The starting design was a 125-residue nanobody (VHH) set against an Hfq-related domain-containing protein from the Cyanobacteriota/Melainabacteria group, with its three CDR loops and part of its framework resting on the target's strands and an adjoining loop.

Starting nanobody: QVQLQESGGGLVQAGGSLRLSCAASGRTFNILMMGWFRQAPGKEREFVATILWIVGNTYYTDSVKGRFTISRDNAKNTVYLQMNSLKPDDTAVYYCAAFVLEYNSGGRPHATVYWGQGTQVTVSS

Target, possibly one domain of the full protein: MELKGPSEAEVKKFIKFEARMEFITVAGHHFRGTLLWADNSAFHIKLDESEKTITILKTAIVYYAAI

Structure prediction before any mutation:
């Protein structure tokens, strides 16, 4: 799986500073929100519109970046 | 801008096969992924298959796994969907999509999704 996105160190900064992020999954989902935390397998995101928290597996992500 | 041209749809009997094609043109420099989505009457558009453009990894929704094969020709900016063992439940409008990395005036990246017009696939019993 090739992940296109920030380095691990950059991800930690994005969580600390509550950066707004976008994610594209292999199934074509386009999510926008704030990255709350990350573990070895997943990102945990608060979605912009609904304020719901979702979990996106890292193996499902084709692209992610701060916006 | 990216334009997508789909072809290959039609009417086929259950158990038959079809091959869809989708050619991308325009500003196609940074395609991340291309794929196929479908929409049956009264249903939401659903993921069918995608292919990562550079590395070639493929992904399928469960109901088509083992029957459909996505492939690409990077030189022609074209994605294909080989559909075998077709079932009436596969009847839908099939849309090609391209996920393209673009940059705004400030140089910041973002992803843009482009859609084709759709091609009808009808599987009769």

All structures and changes in binding described here were computed, and none was measured. Numbering is sequential along each chain and follows no antibody scheme.

In CDR1, the binder's Leu32 lay against target Tyr63, and Met33 against target Val26 and Val62. Framework Phe37 and Phe47 covered target Ala27, with Phe37 also reaching Gly28. In CDR2, Thr50 hydrogen-bonded to the backbone of target Val26, Tyr59 leaned on that same residue, and Leu52 met target Val62. In CDR3, Phe99 sat on target Ile24 and Gly28, and Leu101 on target Tyr63. Ala111 touched target Ile24 and Tyr63 and made a backbone hydrogen bond to target Glu22.

Each variant was made from, and compared with, the best design so far, called the reference.

## Variant 1: positions 59, 99 and 109

The variant with Tyr59 to Trp, Phe99 to Tyr and Pro109 to Arg showed improved predicted binding to the target. The larger ring of Trp59 kept target Val26 and extended to Val62. Tyr99 preserved the packing on target Ile24 and Gly28 and added a hydrogen bond to the Gly28 backbone, something a phenylalanine side chain cannot offer. Arg109, like the proline, only grazed the target.

Elsewhere, binder Val113 gained contact with target His30, while binder Met33 lost its contacts and Phe37 left target Ala27. No substitution could be credited alone, and all three were carried forward.

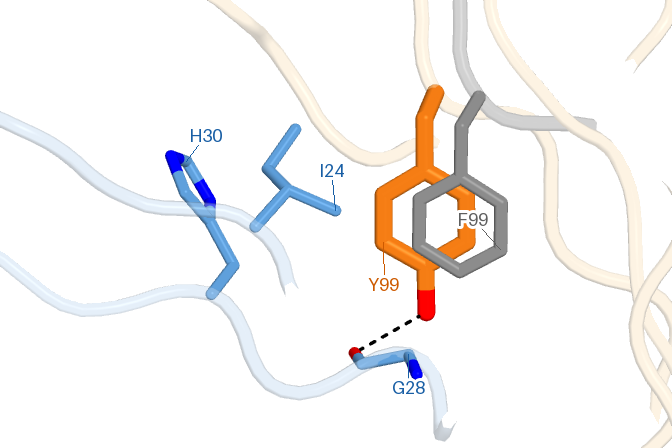
Phe99 to Tyr, with the old side chain in gray, the new one in orange, and target Ile24, Gly28 and His30 in blue. Throughout, dashed lines are the polar contacts of just the one model drawn; the text counts only contacts that most of the models share.

## Variant 2: positions 101 and 111

For the binder carrying Leu101 to Phe and Ala111 to Val, the modelled association was favored over the reference. Phe101 stayed on target Tyr63, now pairing one aromatic ring with another. In the reference, Ala111 had offered only its backbone hydrogen bond to target Glu22. Val111 kept it, added another to target Arg32, and nestled among target Glu22, Ile24, His30 and Tyr63. Its extra methyl groups probably filled space that alanine left open, although the two substitutions were not separated. Both entered the reference.

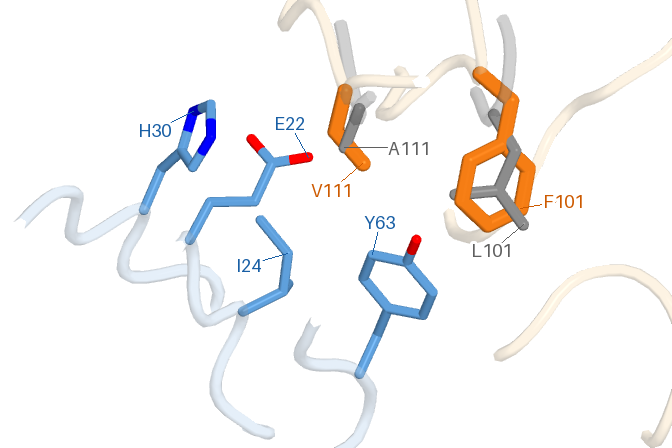
Ala111 to Val and Leu101 to Phe, beside target Glu22, Ile24, His30 and Tyr63.

## Variant 3: positions 50 and 99

Under Thr50 to Tyr and Tyr99 to Leu, the predicted affinity moved sharply downward. Thr50 and Tyr99 had been hydrogen-bonded to the target backbone at Val26 and Gly28, respectively. The variant could not be placed reliably, so its contacts were unknown. Tyrosine may have been too bulky at position 50, and leucine lacked both the ring and the hydroxyl of Tyr99. Neither was kept.

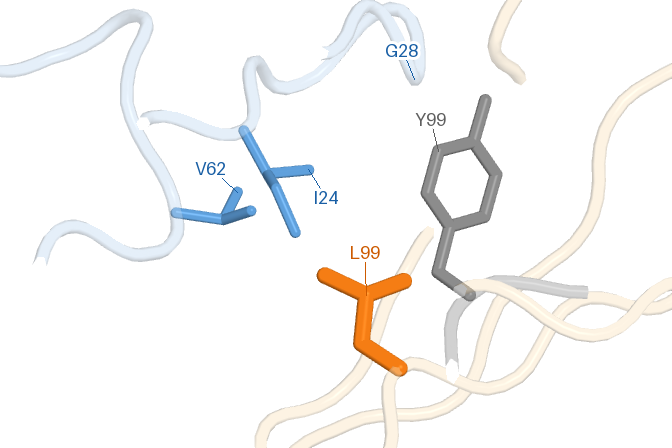
Tyr99 to Leu, with target Ile24, Gly28 and Val62.

## Variant 4: position 57

Asn57 to Ser yielded a binder predicted to be about equivalent to the reference. Neither side chain touched the target consistently, so exchanging one small polar group for another presumably had little to disturb. Asn57 was retained.

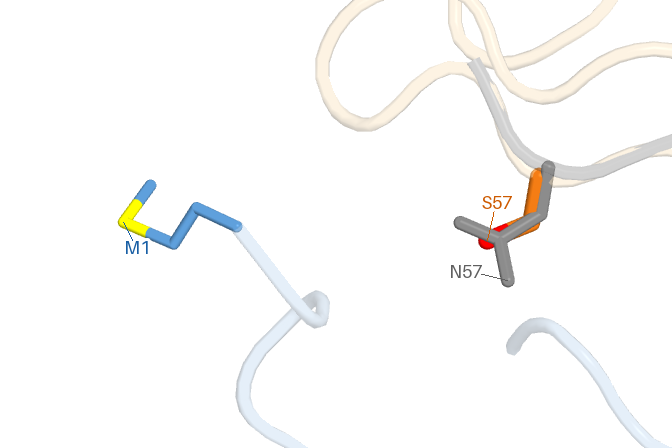
Asn57 to Ser, with target Met1.

## Variant 5: positions 109, 110 and 111

Arg109 to Trp, His110 to Tyr and Val111 to Arg were evaluated together, and the prediction was strongly unfavorable. In the reference, Arg109 had by now formed a hydrogen bond to target Tyr63, His110 was peripheral, and Val111 was closely packed. No dependable bound structure emerged for the variant. A long, charged arginine plausibly fitted badly where valine had sat, but the new aromatic residues could also have contributed. The reference stood.

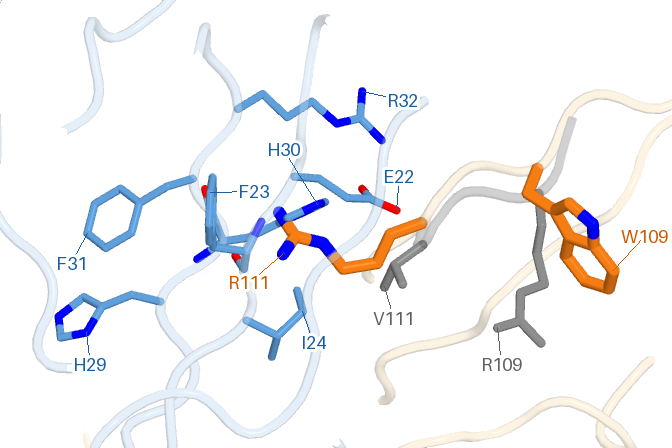
Val111 to Arg and Arg109 to Trp, laid onto the reference pose, with target residues including Glu22, Ile24, His30 and Arg32.

## Variant 6: positions 52, 99 and 101

The variant with Leu52 to Val, Tyr99 to Trp and Phe101 to Glu showed greatly reduced predicted binding. The original residues had covered target Val62, Ile24 with Gly28, and Tyr63, respectively. With the variant's placement uncertain, the causes could only be inferred: valine had less reach, tryptophan added bulk and removed the hydroxyl, and glutamate put a charge where two rings had met. All three were discarded.

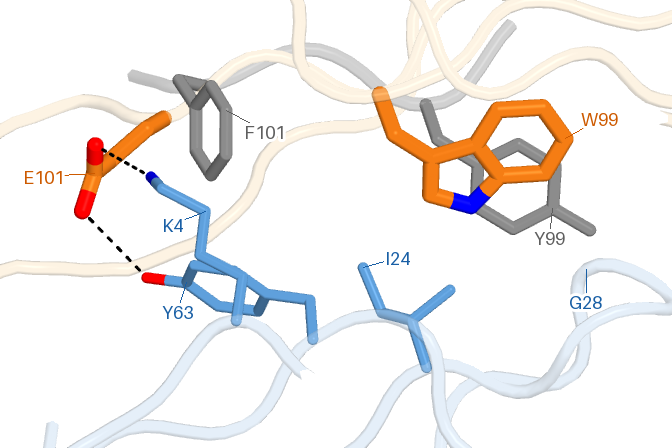
Tyr99 to Trp and Phe101 to Glu, with target Lys4, Ile24, Gly28 and Tyr63.

## Variant 7: position 110

For the binder carrying His110 to Arg, the computed association was on par with the reference. His110 had only brushed target Glu22, Arg32 and Ile67. Arginine lay against Ile67 but brought its positive charge near target Arg20 and Arg32, so packing and repulsion may have offset each other. His110 stayed.

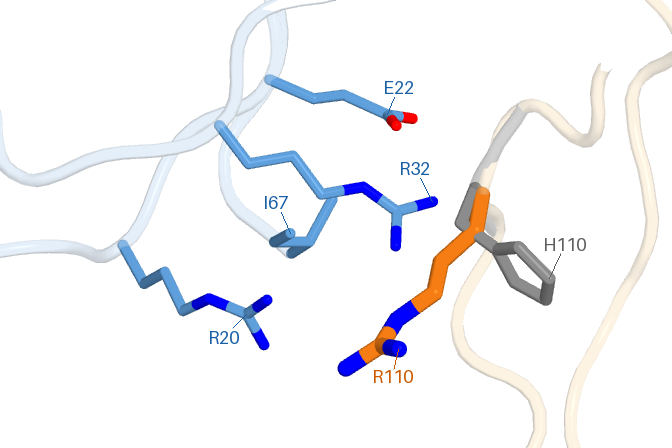
His110 to Arg, with target Arg20, Glu22, Arg32 and Ile67.

## Variant 8: positions 50 and 111

Under Thr50 to Tyr and Val111 to Thr, the expected affinity fell steeply. The model gave no trustworthy arrangement of the complex. One substitution replaced the small residue bonded to the backbone of target Val26, and the other put a hydroxyl where valine had packed against target Ile24, His30 and Tyr63. Either could have been costly, and neither was adopted.

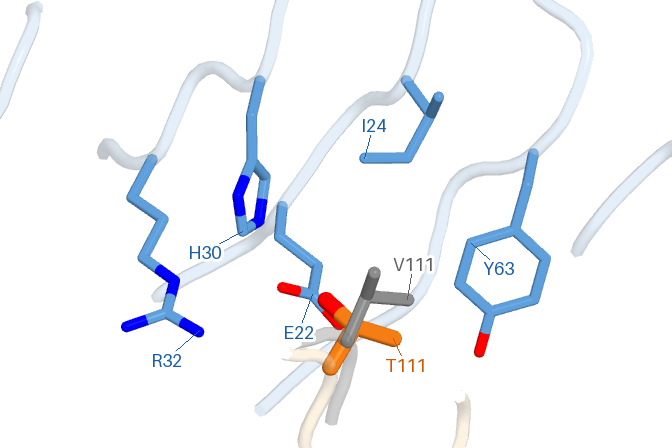
Val111 to Thr, laid onto the reference pose, with target Glu22, Ile24, His30, Arg32 and Tyr63.

## Variant 9: positions 57, 99 and 101

Asn57 to Ser, Tyr99 to Ser and Phe101 to Met together yielded a much looser predicted binder, whose position on the target was unresolved. Ser57 had been neutral alone, which directed suspicion to the lost rings. Serine was probably too short to cover target Ile24 and Gly28, and flexible methionine may have suited target Tyr63 less well than phenylalanine. The reference was unchanged.

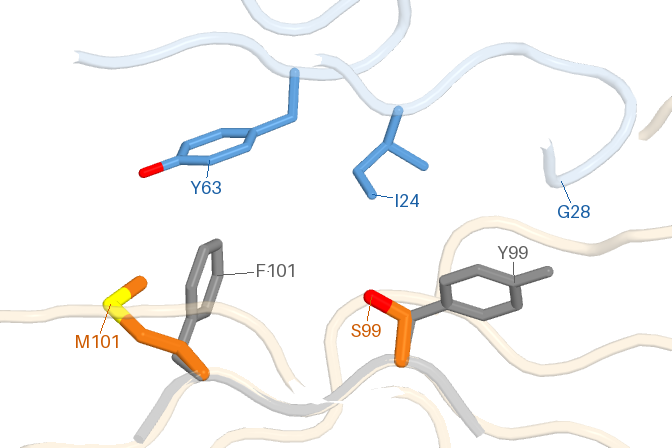
Tyr99 to Ser and Phe101 to Met, laid onto the reference pose, with target Ile24, Gly28 and Tyr63.

## Variant 10: position 110

His110 to Glu was evaluated for its effect on binding, and the prediction was neutral. Where histidine had made only glancing contact, glutamate formed a salt bridge with target Arg32 and rested on target Ile67. Salt bridges at an interface edge often gain little, because both charges give up favorable contact with water. Since neither charge helped at position 110, it appeared to contribute little, and histidine was kept.

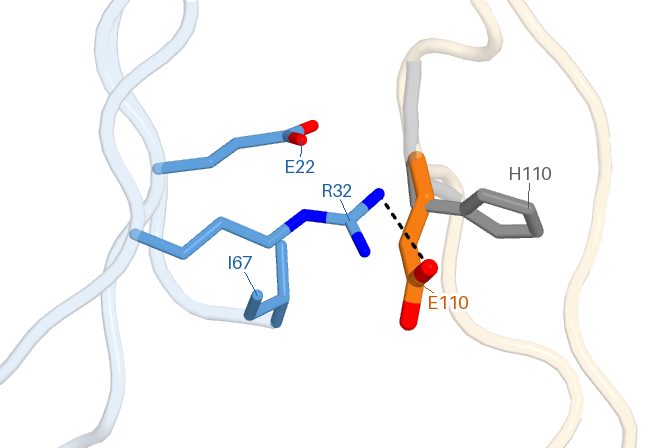
His110 to Glu, with target Glu22, Arg32 and Ile67.

## Variant 11: positions 57 and 111

The variant with Asn57 to Ile and Val111 to Ser showed far weaker predicted binding and had no credible docked structure. Asn57 had lacked a steady partner, whereas Val111 had packed against target Glu22, Ile24, His30 and Tyr63. The small, polar serine was therefore the likelier cause, although Ile57 was not tested alone. Both were dropped.

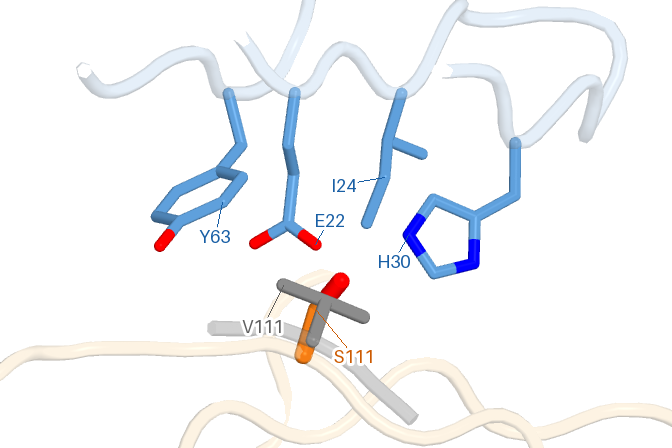
Val111 to Ser, with target Glu22, Ile24, His30 and Tyr63.

## Variant 12: position 111

For the binder carrying Val111 to Thr alone, the modelled association was disfavored relative to the reference. Threonine has nearly the shape of valine, with a hydroxyl in place of one methyl. It kept the backbone hydrogen bonds to target Glu22 and Arg32 and even added a hydrogen bond to Glu22, but of valine's packing only that on target Ile24 survived. The new bond apparently did not repay the lost packing, and Val111 remained.

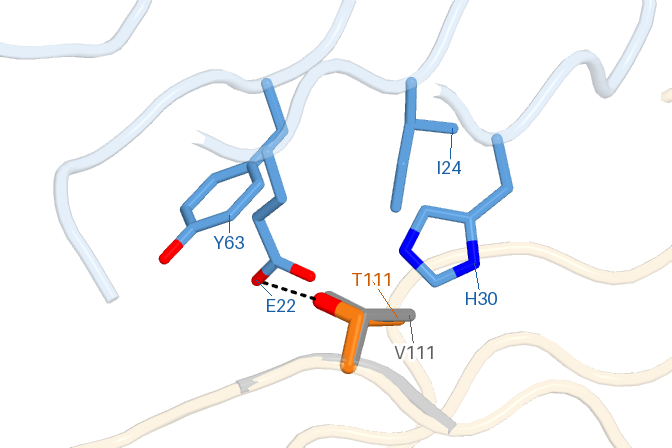
Val111 to Thr, with target Glu22, Ile24, His30 and Tyr63.

## Variant 13: positions 57 and 111

Under Asn57 to Gln and Val111 to Pro, the computed affinity dropped a long way. Position 57 had no lasting contact before or after. Pro111 still touched target Glu22, Ile24 and Tyr63, but lost target His30 and the backbone hydrogen bonds to Glu22 and Arg32. Proline has no amide hydrogen and restricts backbone shape, which likely explained the loss. Nearby, binder Arg109 lost its bond to target Tyr63 and binder Val113 left target His30, although binder Met33 regained target Val62. The variant was set aside.

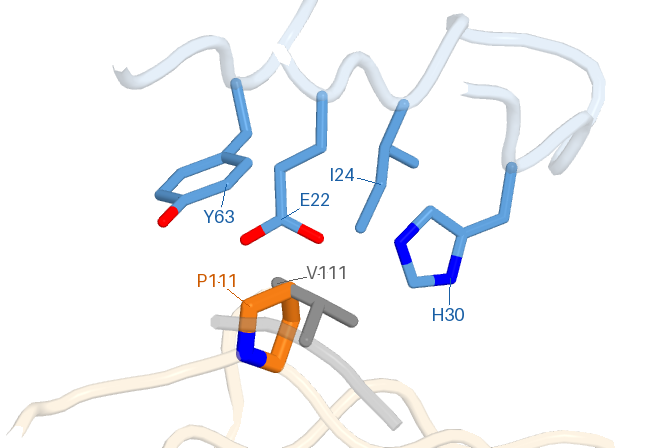
Val111 to Pro, with target Glu22, Ile24, His30 and Tyr63.

## Variant 14: position 112

Thr112 to Ser yielded a binder expected to be about as tight as the reference. Despite lying between the contacting residues Val111 and Val113, neither side chain engaged the target steadily, so the missing methyl seemed to matter little. Thr112 was retained.

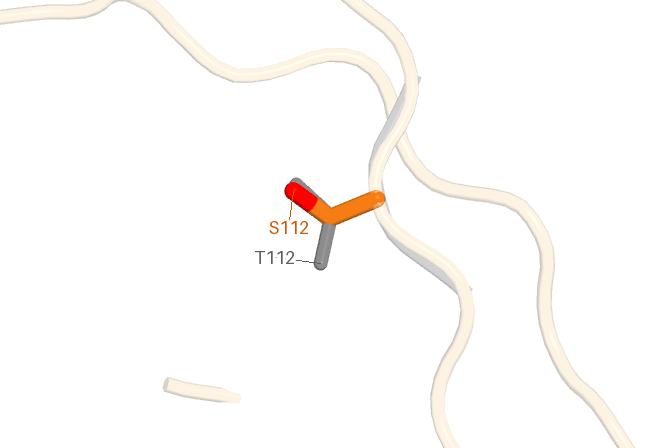
Thr112 to Ser, with no target residue close enough to be drawn.

## Variant 15: position 99

Tyr99 to Leu was evaluated alone, and the predicted effect on binding was strongly unfavorable. The variant found no well-defined place on the target. Glycine has no side chain, so target Gly28 offered exposed backbone that tyrosine could both lie against and hydrogen-bond to. Branched leucine probably reproduced neither role well. This substitution could by itself have accounted for variant 3, leaving the part played there by Tyr50 uncertain. Tyr99 stayed.

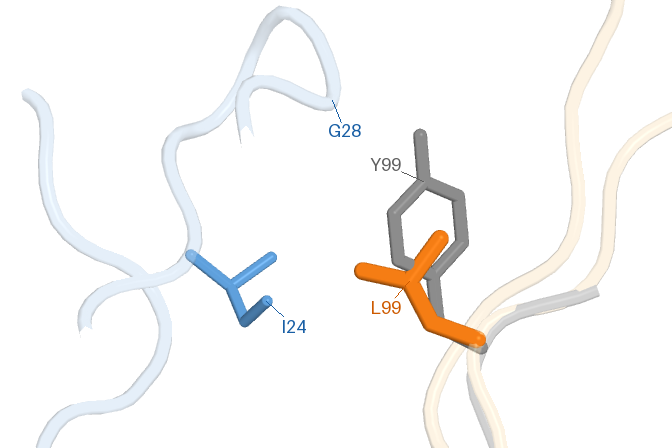
Tyr99 to Leu, laid onto the reference pose, with target Ile24 and Gly28.

## Variant 16: position 32

The Leu32 to Ile variant showed improved predicted binding to the target. Leucine had rested on target Tyr63, whereas isoleucine met target Leu3. Binder Met33 also gained contact with target Ile24, and binder Phe37 with target Gly28. Moving the branch closer to the backbone may have let CDR1 and its neighbors settle more snugly, while CDR3 still covered target Tyr63. The substitution was kept.

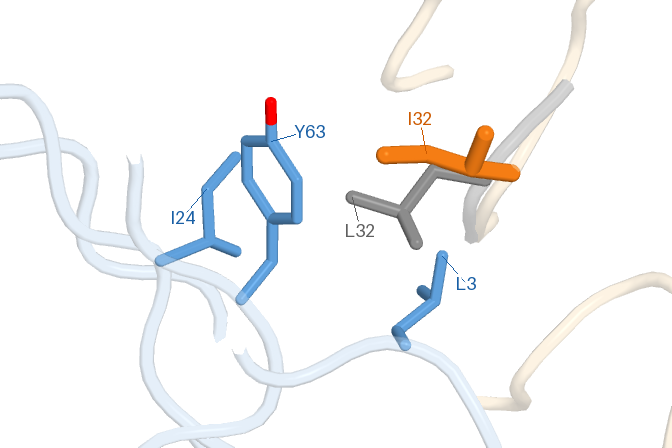
Leu32 to Ile, with target Leu3, Ile24 and Tyr63.

## The resulting design and the target's preferences

Variant 16 was the best design overall, with a confidently modelled interface and far better predicted binding than the start. It carried Leu32 to Ile, Tyr59 to Trp, Phe99 to Tyr, Leu101 to Phe, Pro109 to Arg and Ala111 to Val.

Final nanobody: QVQLQESGGGLVQAGGSLRLSCAASGRTFNIIMMGWFRQAPGKEREFVATILWIVGNTWYTDSVKGRFTISRDNAKNTVYLQMNSLKPDDTAVYYCAAYVFEYNSGGRRHVTVYWGQGTQVTVSS

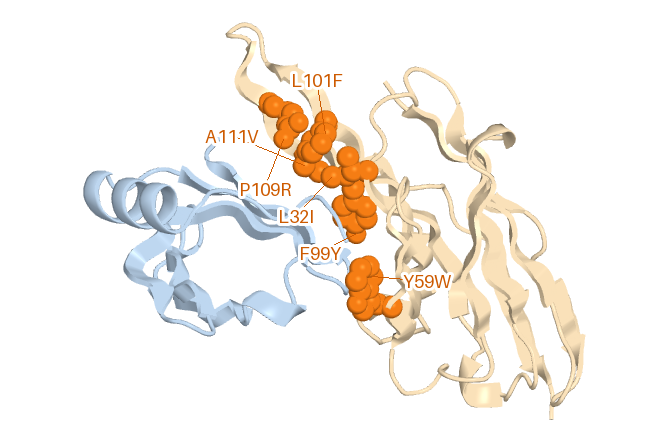
The whole final complex, with the target in pale blue, the binder in pale orange and the side chains that differ from the start as orange spheres.

The predictions favored close nonpolar packing secured by hydrogen bonds involving backbone. The clearest preferences were for tyrosine at binder position 99, covering target Ile24 and Gly28, and for compact, nonpolar valine at 111, its backbone free to bond with target Glu22 and Arg32. Isoleucine at 32, against target Leu3, was the only gain shown in isolation. Trp59 over target Met1, Val26 and Val62, Phe101 on target Leu3 and Tyr63, and Arg109 bonded to Tyr63 were favored only as parts of combinations.

The predictions argued against leucine at 99 and threonine at 111. Less certainly, because other substitutions accompanied them, they also disfavored serine or tryptophan at 99, serine, arginine or proline at 111, tyrosine at 50, and glutamate or methionine at 101. Conservative changes at 57 and 112, and either charge at 110, offered little. On this surface, an added polar contact was not expected to be worth giving up well-fitted nonpolar packing.